# Mutating a minibinder against a MoaD/ThiS family protein

The target was a MoaD/ThiS family protein from Candidatus Hadarchaeia. Its binding site was a largely hydrophobic surface of strands and adjoining loops, with a few charged side chains.

Target sequence: MVQMTVRVKVELMPGLRPVRKENPFELELSPETSLRAMLLQVGFKEEEIEHLRVFVNERLAPLNKTLKDGDSIWIGVVMGGGDHP

Starting binder, 94 residues: DVFDVRLPMFENMPDIRELLELYLKTAKEYAERYSFEEIFGDEDLKERIIAEARKAFRASDVGKKSKYSDRLVRKQLRLFFVMLAERVAKAEAQ

This is the structural model for those sequences.
């Protein structure tokens, strides 16, 4: 039986914590890996993920999106918190 | 106020701070003449805001010294549109 893997290209916005030495980098993932699962696997913390916004093939993608072979992923960060006393 | 944005994660990144400030200034000027629905739904308006913010950035003291390529500046400005749209949606839901 041929084992399927999903290969994606990932680029981080400058200034994000360098979860890998290289930027961009490639990942091999199991089939049916969600965007959220990929973010955790590369080393983003749960609390960081809430502030990330991710583009898959140039379109904003939800965290539950299943990644496909050949996807290009760009990870950026936003902050909604301007309401500090 | 949807334009009152802070980026504490990027406190030590003057390039991104300057670009955000110029983006917000430009977007606020357009919001005086166009509704948010028109701005977020019209790619020509978005591209004009992007071009104006980028031009102001490259003219600024910080932008003149910046290592950020035009590709990265454009990606950052597109992310700021996502941010602004989310803040507007939240404000309208309240």
């Amino acid at each position: 039986m041929v084992q399927m893997t999903v290969r994606v290209k990932v680029e981080l916005m400058p200034g994000l914590r360098p979860v890998r030495k290289e930027n961009p980098f490639e990942l091999e993932l199991s089939p049916e890996t969600s965007l959220r699962a990929m973010l955790l696997q590369v080393g983003f913390k749960e609390e960081e993920i809430e502030h990330l916004r991710v583009f898959v093939n140039e379109r904003l993608a939800p965290l539950n999106k299943t990644l496909k072979d050949g996807d290009s992923i760009w990870i950026g960060v936003v902050m909604g918190g301007g309401d500090h006393p | 106020d949807v334009f009152d944005v802070r980026l504490p994660m990027f406190e030590n990144m003057p390039d991104i701070r300057e670009l955000l400030e110029l983006y917000l200034k430009t977007a606020k000027e357009y919001a005086e003449r166009y509704s948010f629905e028109e701005i977020f739904g019209d790619e020509d308006l978005k591209e004009r805001i992007i071009a104006e913010a980028r031009k102001a950035f490259r003219a600024s003291d910080v932008g003149k010294k910046s290592k950020y390529s035009d590709r990265l500046v454009r990606k950052q400005l597109r992310l700021f549109f996502v941010m602004l749209a989310e803040r507007v949606a939240k404000a309208e839901a309240q």

On the target, the strands supplied E11, R53, F55, W74, G76 and V77, while the loops supplied M13, P14, G15, E58, L60, V78, M79 and G81.

Nothing was measured in a lab: all structures were predicted, and each effect was judged by a computed score for the interface. Each mutant was made from, and compared with, the baseline, meaning the best design up to that point.

## Helix 5 over the strands

The first mutation, L79M, changed a leucine in binder helix 5 that lay against target R53, W74, G76, V77 and V78. The mutant was about equal by the score, so the starting design remained the baseline. Methionine kept target R53, G76 and V78 and gained F55, but lost W74 and V77. The exchanged contacts may have roughly cancelled out.

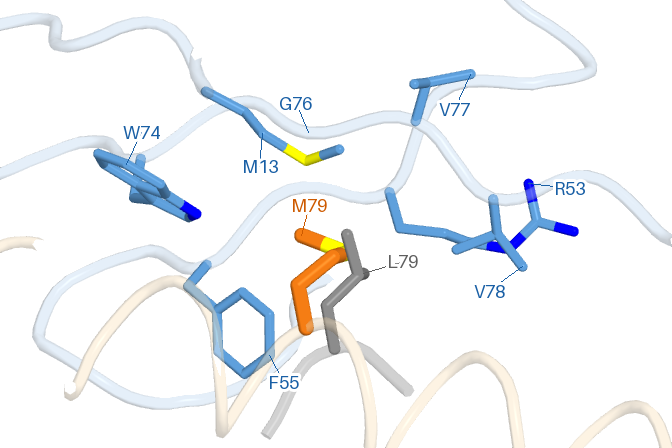
L79M is shown with the old side chain in gray, the new one in orange, and target residues, including R53, F55, W74 and V78, in blue. The close-ups each come from a single predicted structure, whose polar contacts are dashed; the text goes by what most predictions agree on, which may be fewer bonds.

## Helix 1, the N-terminal loop and helix 4

D15E lengthened an acidic side chain in binder helix 1 that had no steady contact with the target. It was predicted to stabilize the complex greatly and was carried forward. Glutamate made no steady contact either, although binder M13 gained target P14 and binder L79 lost target V77. Glutamate suits helices better than aspartate and may have helped position the neighboring loop, but the contacts alone did not explain so large an effect.

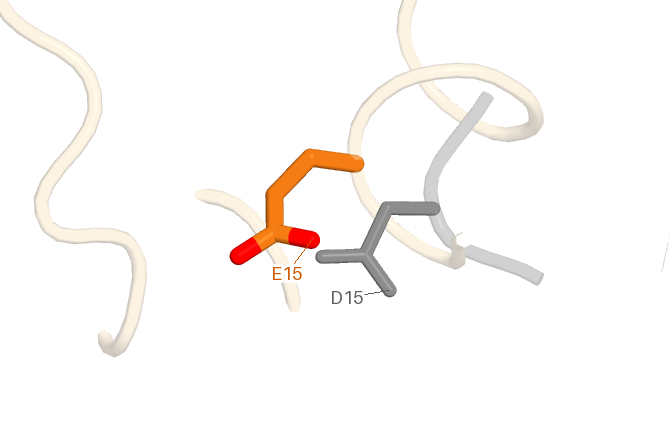
D15E is shown, with no target residue near enough to be drawn.

In the binder's N-terminal loop, M9V replaced a methionine that rested on target V77 and M79. The result was a far poorer predicted binder, and it was dropped. Valine had no lasting target contact, and binder M83 also came away from target V78. The short, branched side chain probably could not reach the hydrophobic patch that methionine had covered.

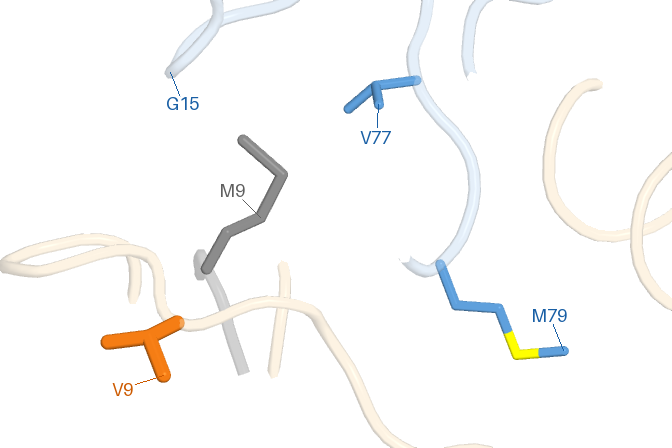
M9V is shown with target G15, V77 and M79.

K65E reversed the charge of a binder helix 4 residue with no regular partner on the target. It was computed to be about neutral and was not kept. Glutamate likewise stayed off the target, though binder R78 picked up target F55. Charge seemed to matter little at this position.

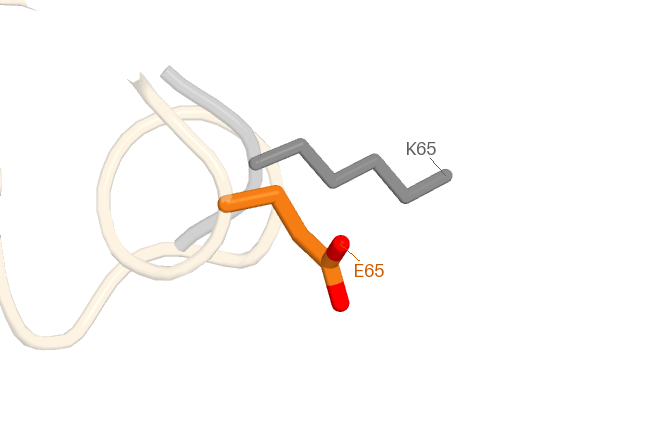
K65E is shown, with no target residue within drawing range.

## Helix 5 beside target M13, P14 and W74

L72Y put an aromatic ring in place of a binder leucine that sat against target P14. This mutant was far inferior by the score and was discarded. The complex could not be modelled with confidence, so there were no new contacts to interpret. Tyrosine may simply have been too bulky for the space beside the proline.

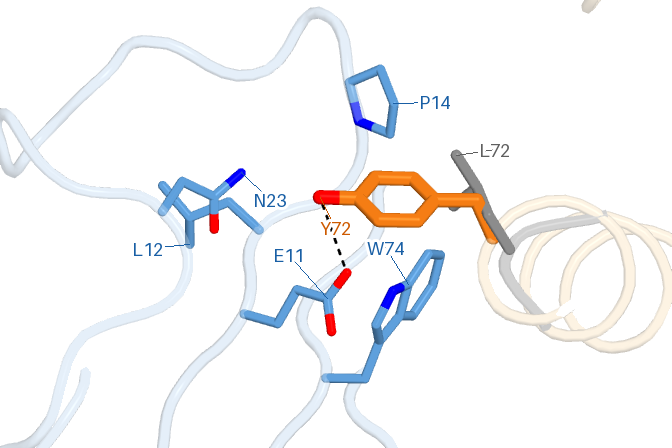
L72Y is shown with target residues including E11, P14 and W74.

L72M swapped the same leucine, still on target P14, for a flexible, unbranched side chain. It was predicted to destabilize the complex, and leucine stayed. Methionine still touched P14, so the loss of a partner was not the explanation. Together with the tyrosine result, this suggested that leucine's compact, branched shape mattered beyond its hydrophobicity.

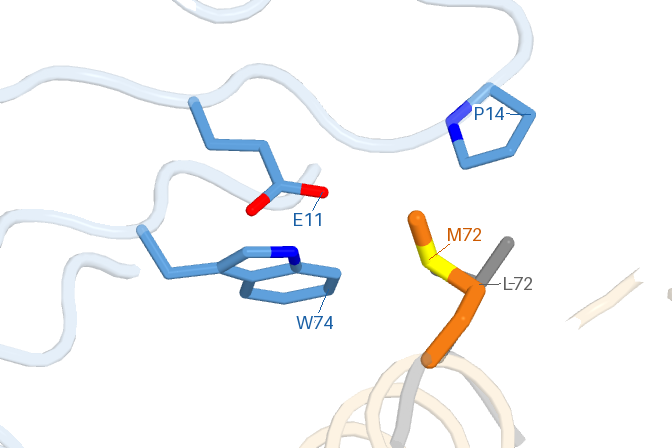
L72M is shown with target E11, P14 and W74.

One helical turn along, Q76M replaced a binder glutamine that leaned on target M13. The mutation was computed to be favorable and joined D15E in the baseline. Methionine kept target M13 and added W74. Nearby, binder I16 gained target M13 and P14, and binder L72 gained target W74. Trading a polar amide for a nonpolar chain of similar length probably let this hydrophobic cluster close more snugly.

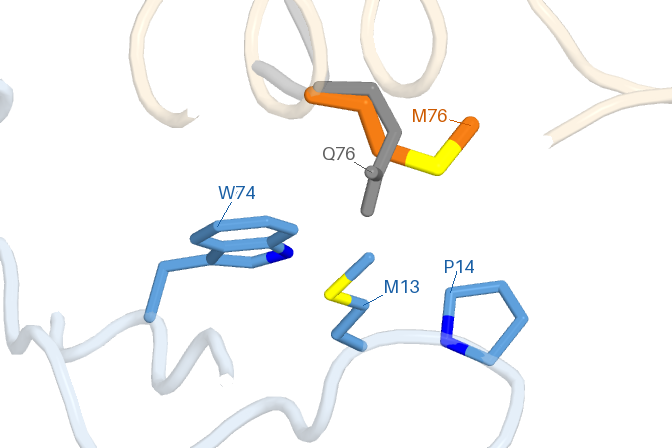
Q76M is shown with target M13, P14 and W74.

M76W then enlarged that new methionine, which bridged target M13 and W74. It was predicted to destabilize the complex severely, so methionine was retained. Tryptophan touched target M13 and P14 but not W74, while binder I16 lost target P14 and binder L79 lost target F55. The rigid ring system likely crowded its neighbors out of position.

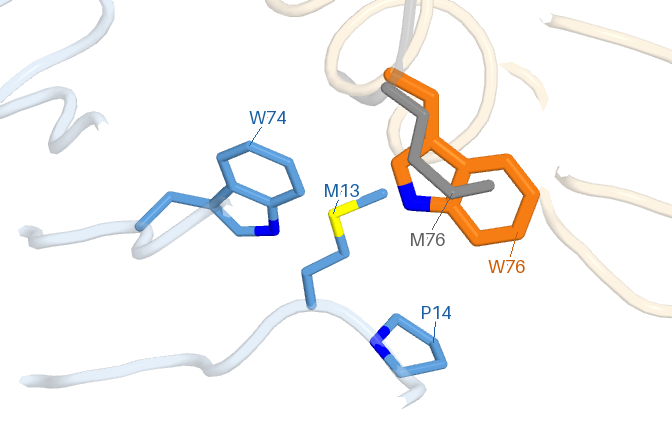
M76W is shown beside target M13, P14 and W74.

## Charged residues in the N-terminal loop and helix 5

D4H removed a negative charge from a binder loop position that had no steady target contact. The mutant was a comparable predicted binder, and the baseline stood. Histidine found no partner either, consistent with a position outside the interface.

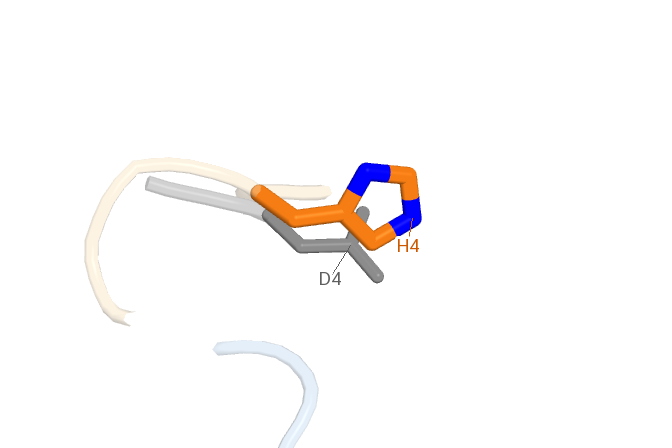
D4H is shown, with no target residue close enough to appear.

R6K exchanged one positive side chain for another where the binder only grazed target M79. The score hardly moved, and arginine was kept. Lysine made no consistent contact, suggesting that the glancing touch had contributed little.

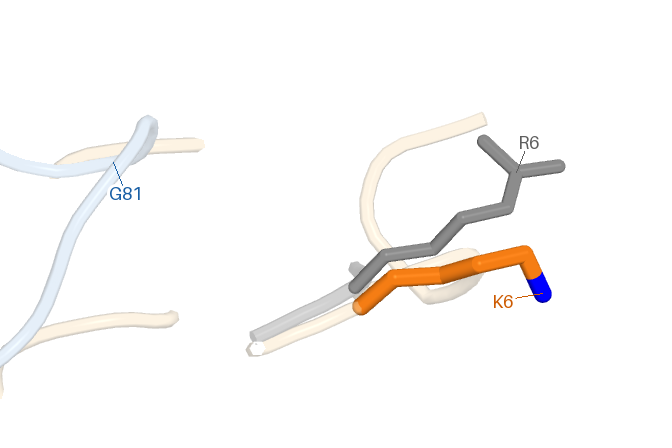
R6K is shown with target G81.

K75G removed a binder helix 5 side chain that formed a salt bridge with target E58 and lay along target W74. It was computed to be unfavorable and was set aside. Glycine only brushed W74, and the salt bridge was gone. Elsewhere, binder L7, F10 and I16 lost target M79, V77 and M13, respectively. Binder M9 gained target M13 and binder R78 gained packing against target F55 and E58, evidently without making up the difference. Lysine probably offered both a charge for the glutamate and a hydrocarbon stem for the tryptophan, and glycine may also have loosened the helix.

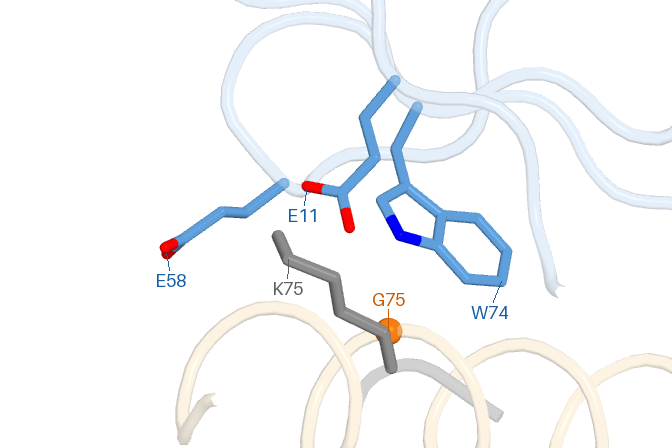
K75G is shown with target E11, E58 and W74.

## Around the rim of the interface

V5Y placed a large aromatic residue in the binder's N-terminal loop, where valine had no regular target contact. It was predicted to leave the stability of the complex about the same and was not adopted. Tyrosine skimmed target V78, M79 and G80, while binder M9 lost target M79. Such light contacts apparently brought no net benefit.

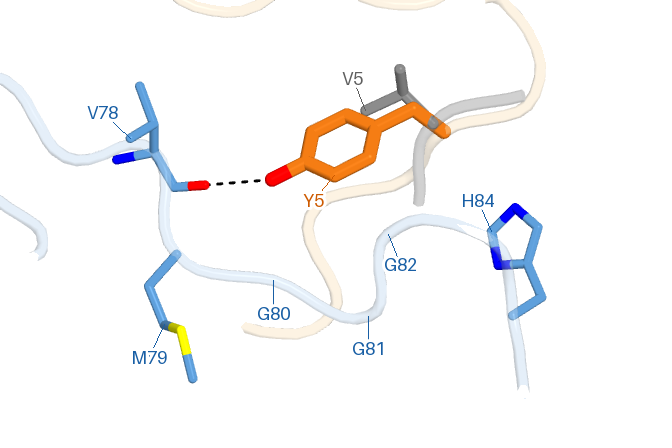
V5Y is shown with target residues including V78, M79 and G80.

D4N turned the binder's aspartate, still without a target partner, into its neutral amide. The mutant was level with the baseline by the score and did not replace it. Asparagine also stayed clear of the target, and like histidine it pointed to a tolerant position.

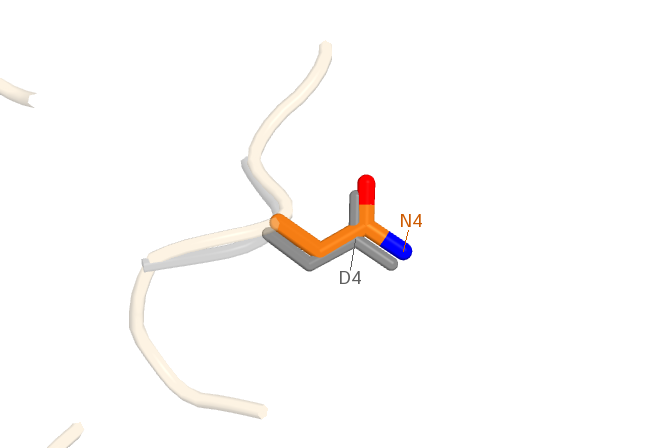
D4N is shown, with no target residue near enough to include.

Y68F took the hydroxyl off a binder loop tyrosine that rested on target P14. The computed effect was negligible, and tyrosine stayed. Phenylalanine held the same contact, so the ring was probably the part that mattered, as is common when aromatic residues meet proline.

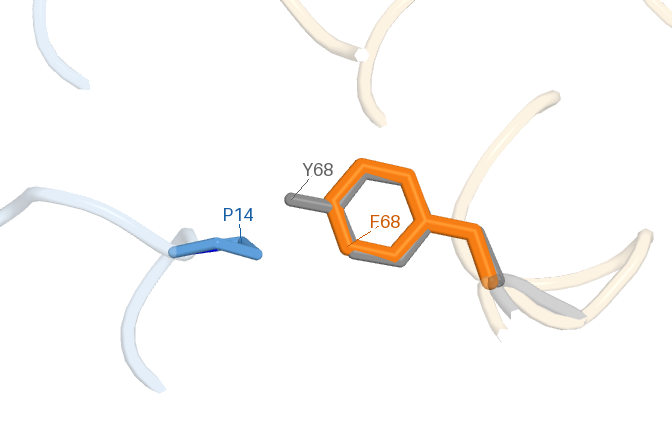
Y68F is shown with target P14.

In binder helix 5, R87K shortened a side chain that just reached target G81. This gave neither a better nor a poorer predicted binder, and the baseline was unchanged. Lysine lightly touched target G82 instead. That glycine-rich stretch likely offered little for either residue to grip.

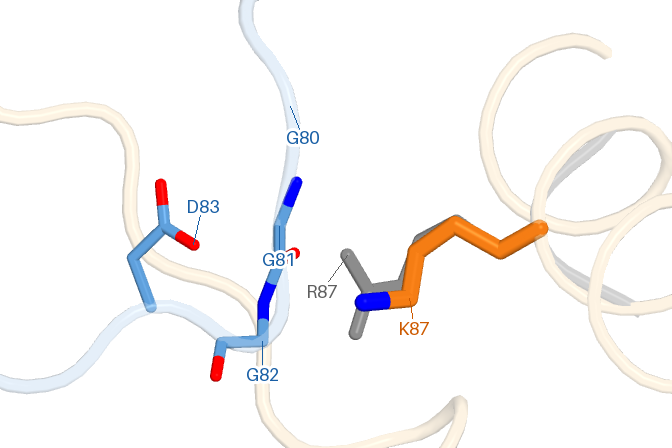
R87K is shown with target G80, G81, G82 and D83.

L7A trimmed a binder loop leucine that lay on target M79. It was computed to be roughly neutral and was not carried forward. Alanine still contacted target M79, and binder V5, F10 and M83 now did too. These neighbors may have compensated for the smaller side chain.

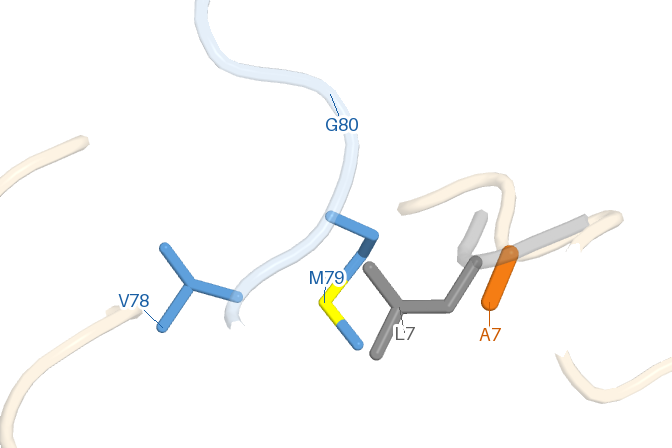
L7A is shown with target V78, M79 and G80.

## The interface as a whole

The best design carried D15E and Q76M. It was a far better predicted binder than the starting design, and its interface was modelled with confidence.

Final sequence: DVFDVRLPMFENMPEIRELLELYLKTAKEYAERYSFEEIFGDEDLKERIIAEARKAFRASDVGKKSKYSDRLVRKMLRLFFVMLAERVAKAEAQ

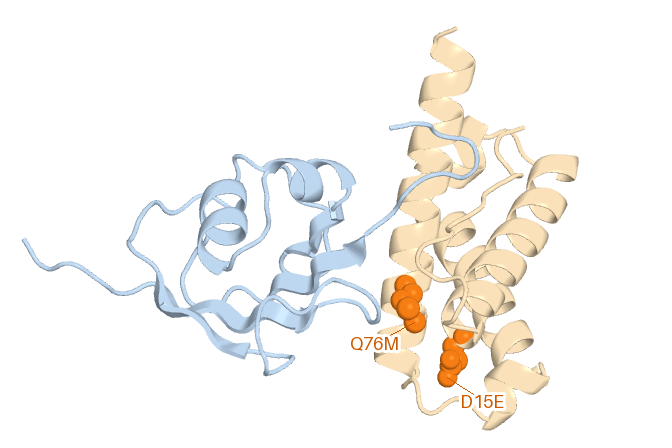
The whole final complex is shown with the target in pale blue, the binder in pale orange, and the side chains changed by D15E and Q76M as orange spheres.

The predictions favored a helix that laid medium-sized hydrophobic side chains over target M13, P14 and W74, with leucine at binder position 72 and methionine at 76. Binder position 79 spanned the strands and accepted either residue. They also favored a long nonpolar side chain at binder position 9 to reach target V77 and M79, lysine at 75 to engage target E58 and W74, and glutamate over aspartate at 15, despite its lack of steady contact. Either tyrosine or phenylalanine served at binder position 68.

In the final model, binder R71, R78 and E86 formed salt bridges with target E11, E58 and R53, respectively, and binder F10, M13, I16, V82 and M83 added hydrophobic contacts. None of these was mutated, so their importance remained untested.

The mutations tried at binder positions 4 to 7, 65 and 87 made little difference. The changes to avoid, according to the predictions, were bulky aromatics at binder positions 72 and 76, methionine at 72, a short branched residue at 9, and glycine at 75.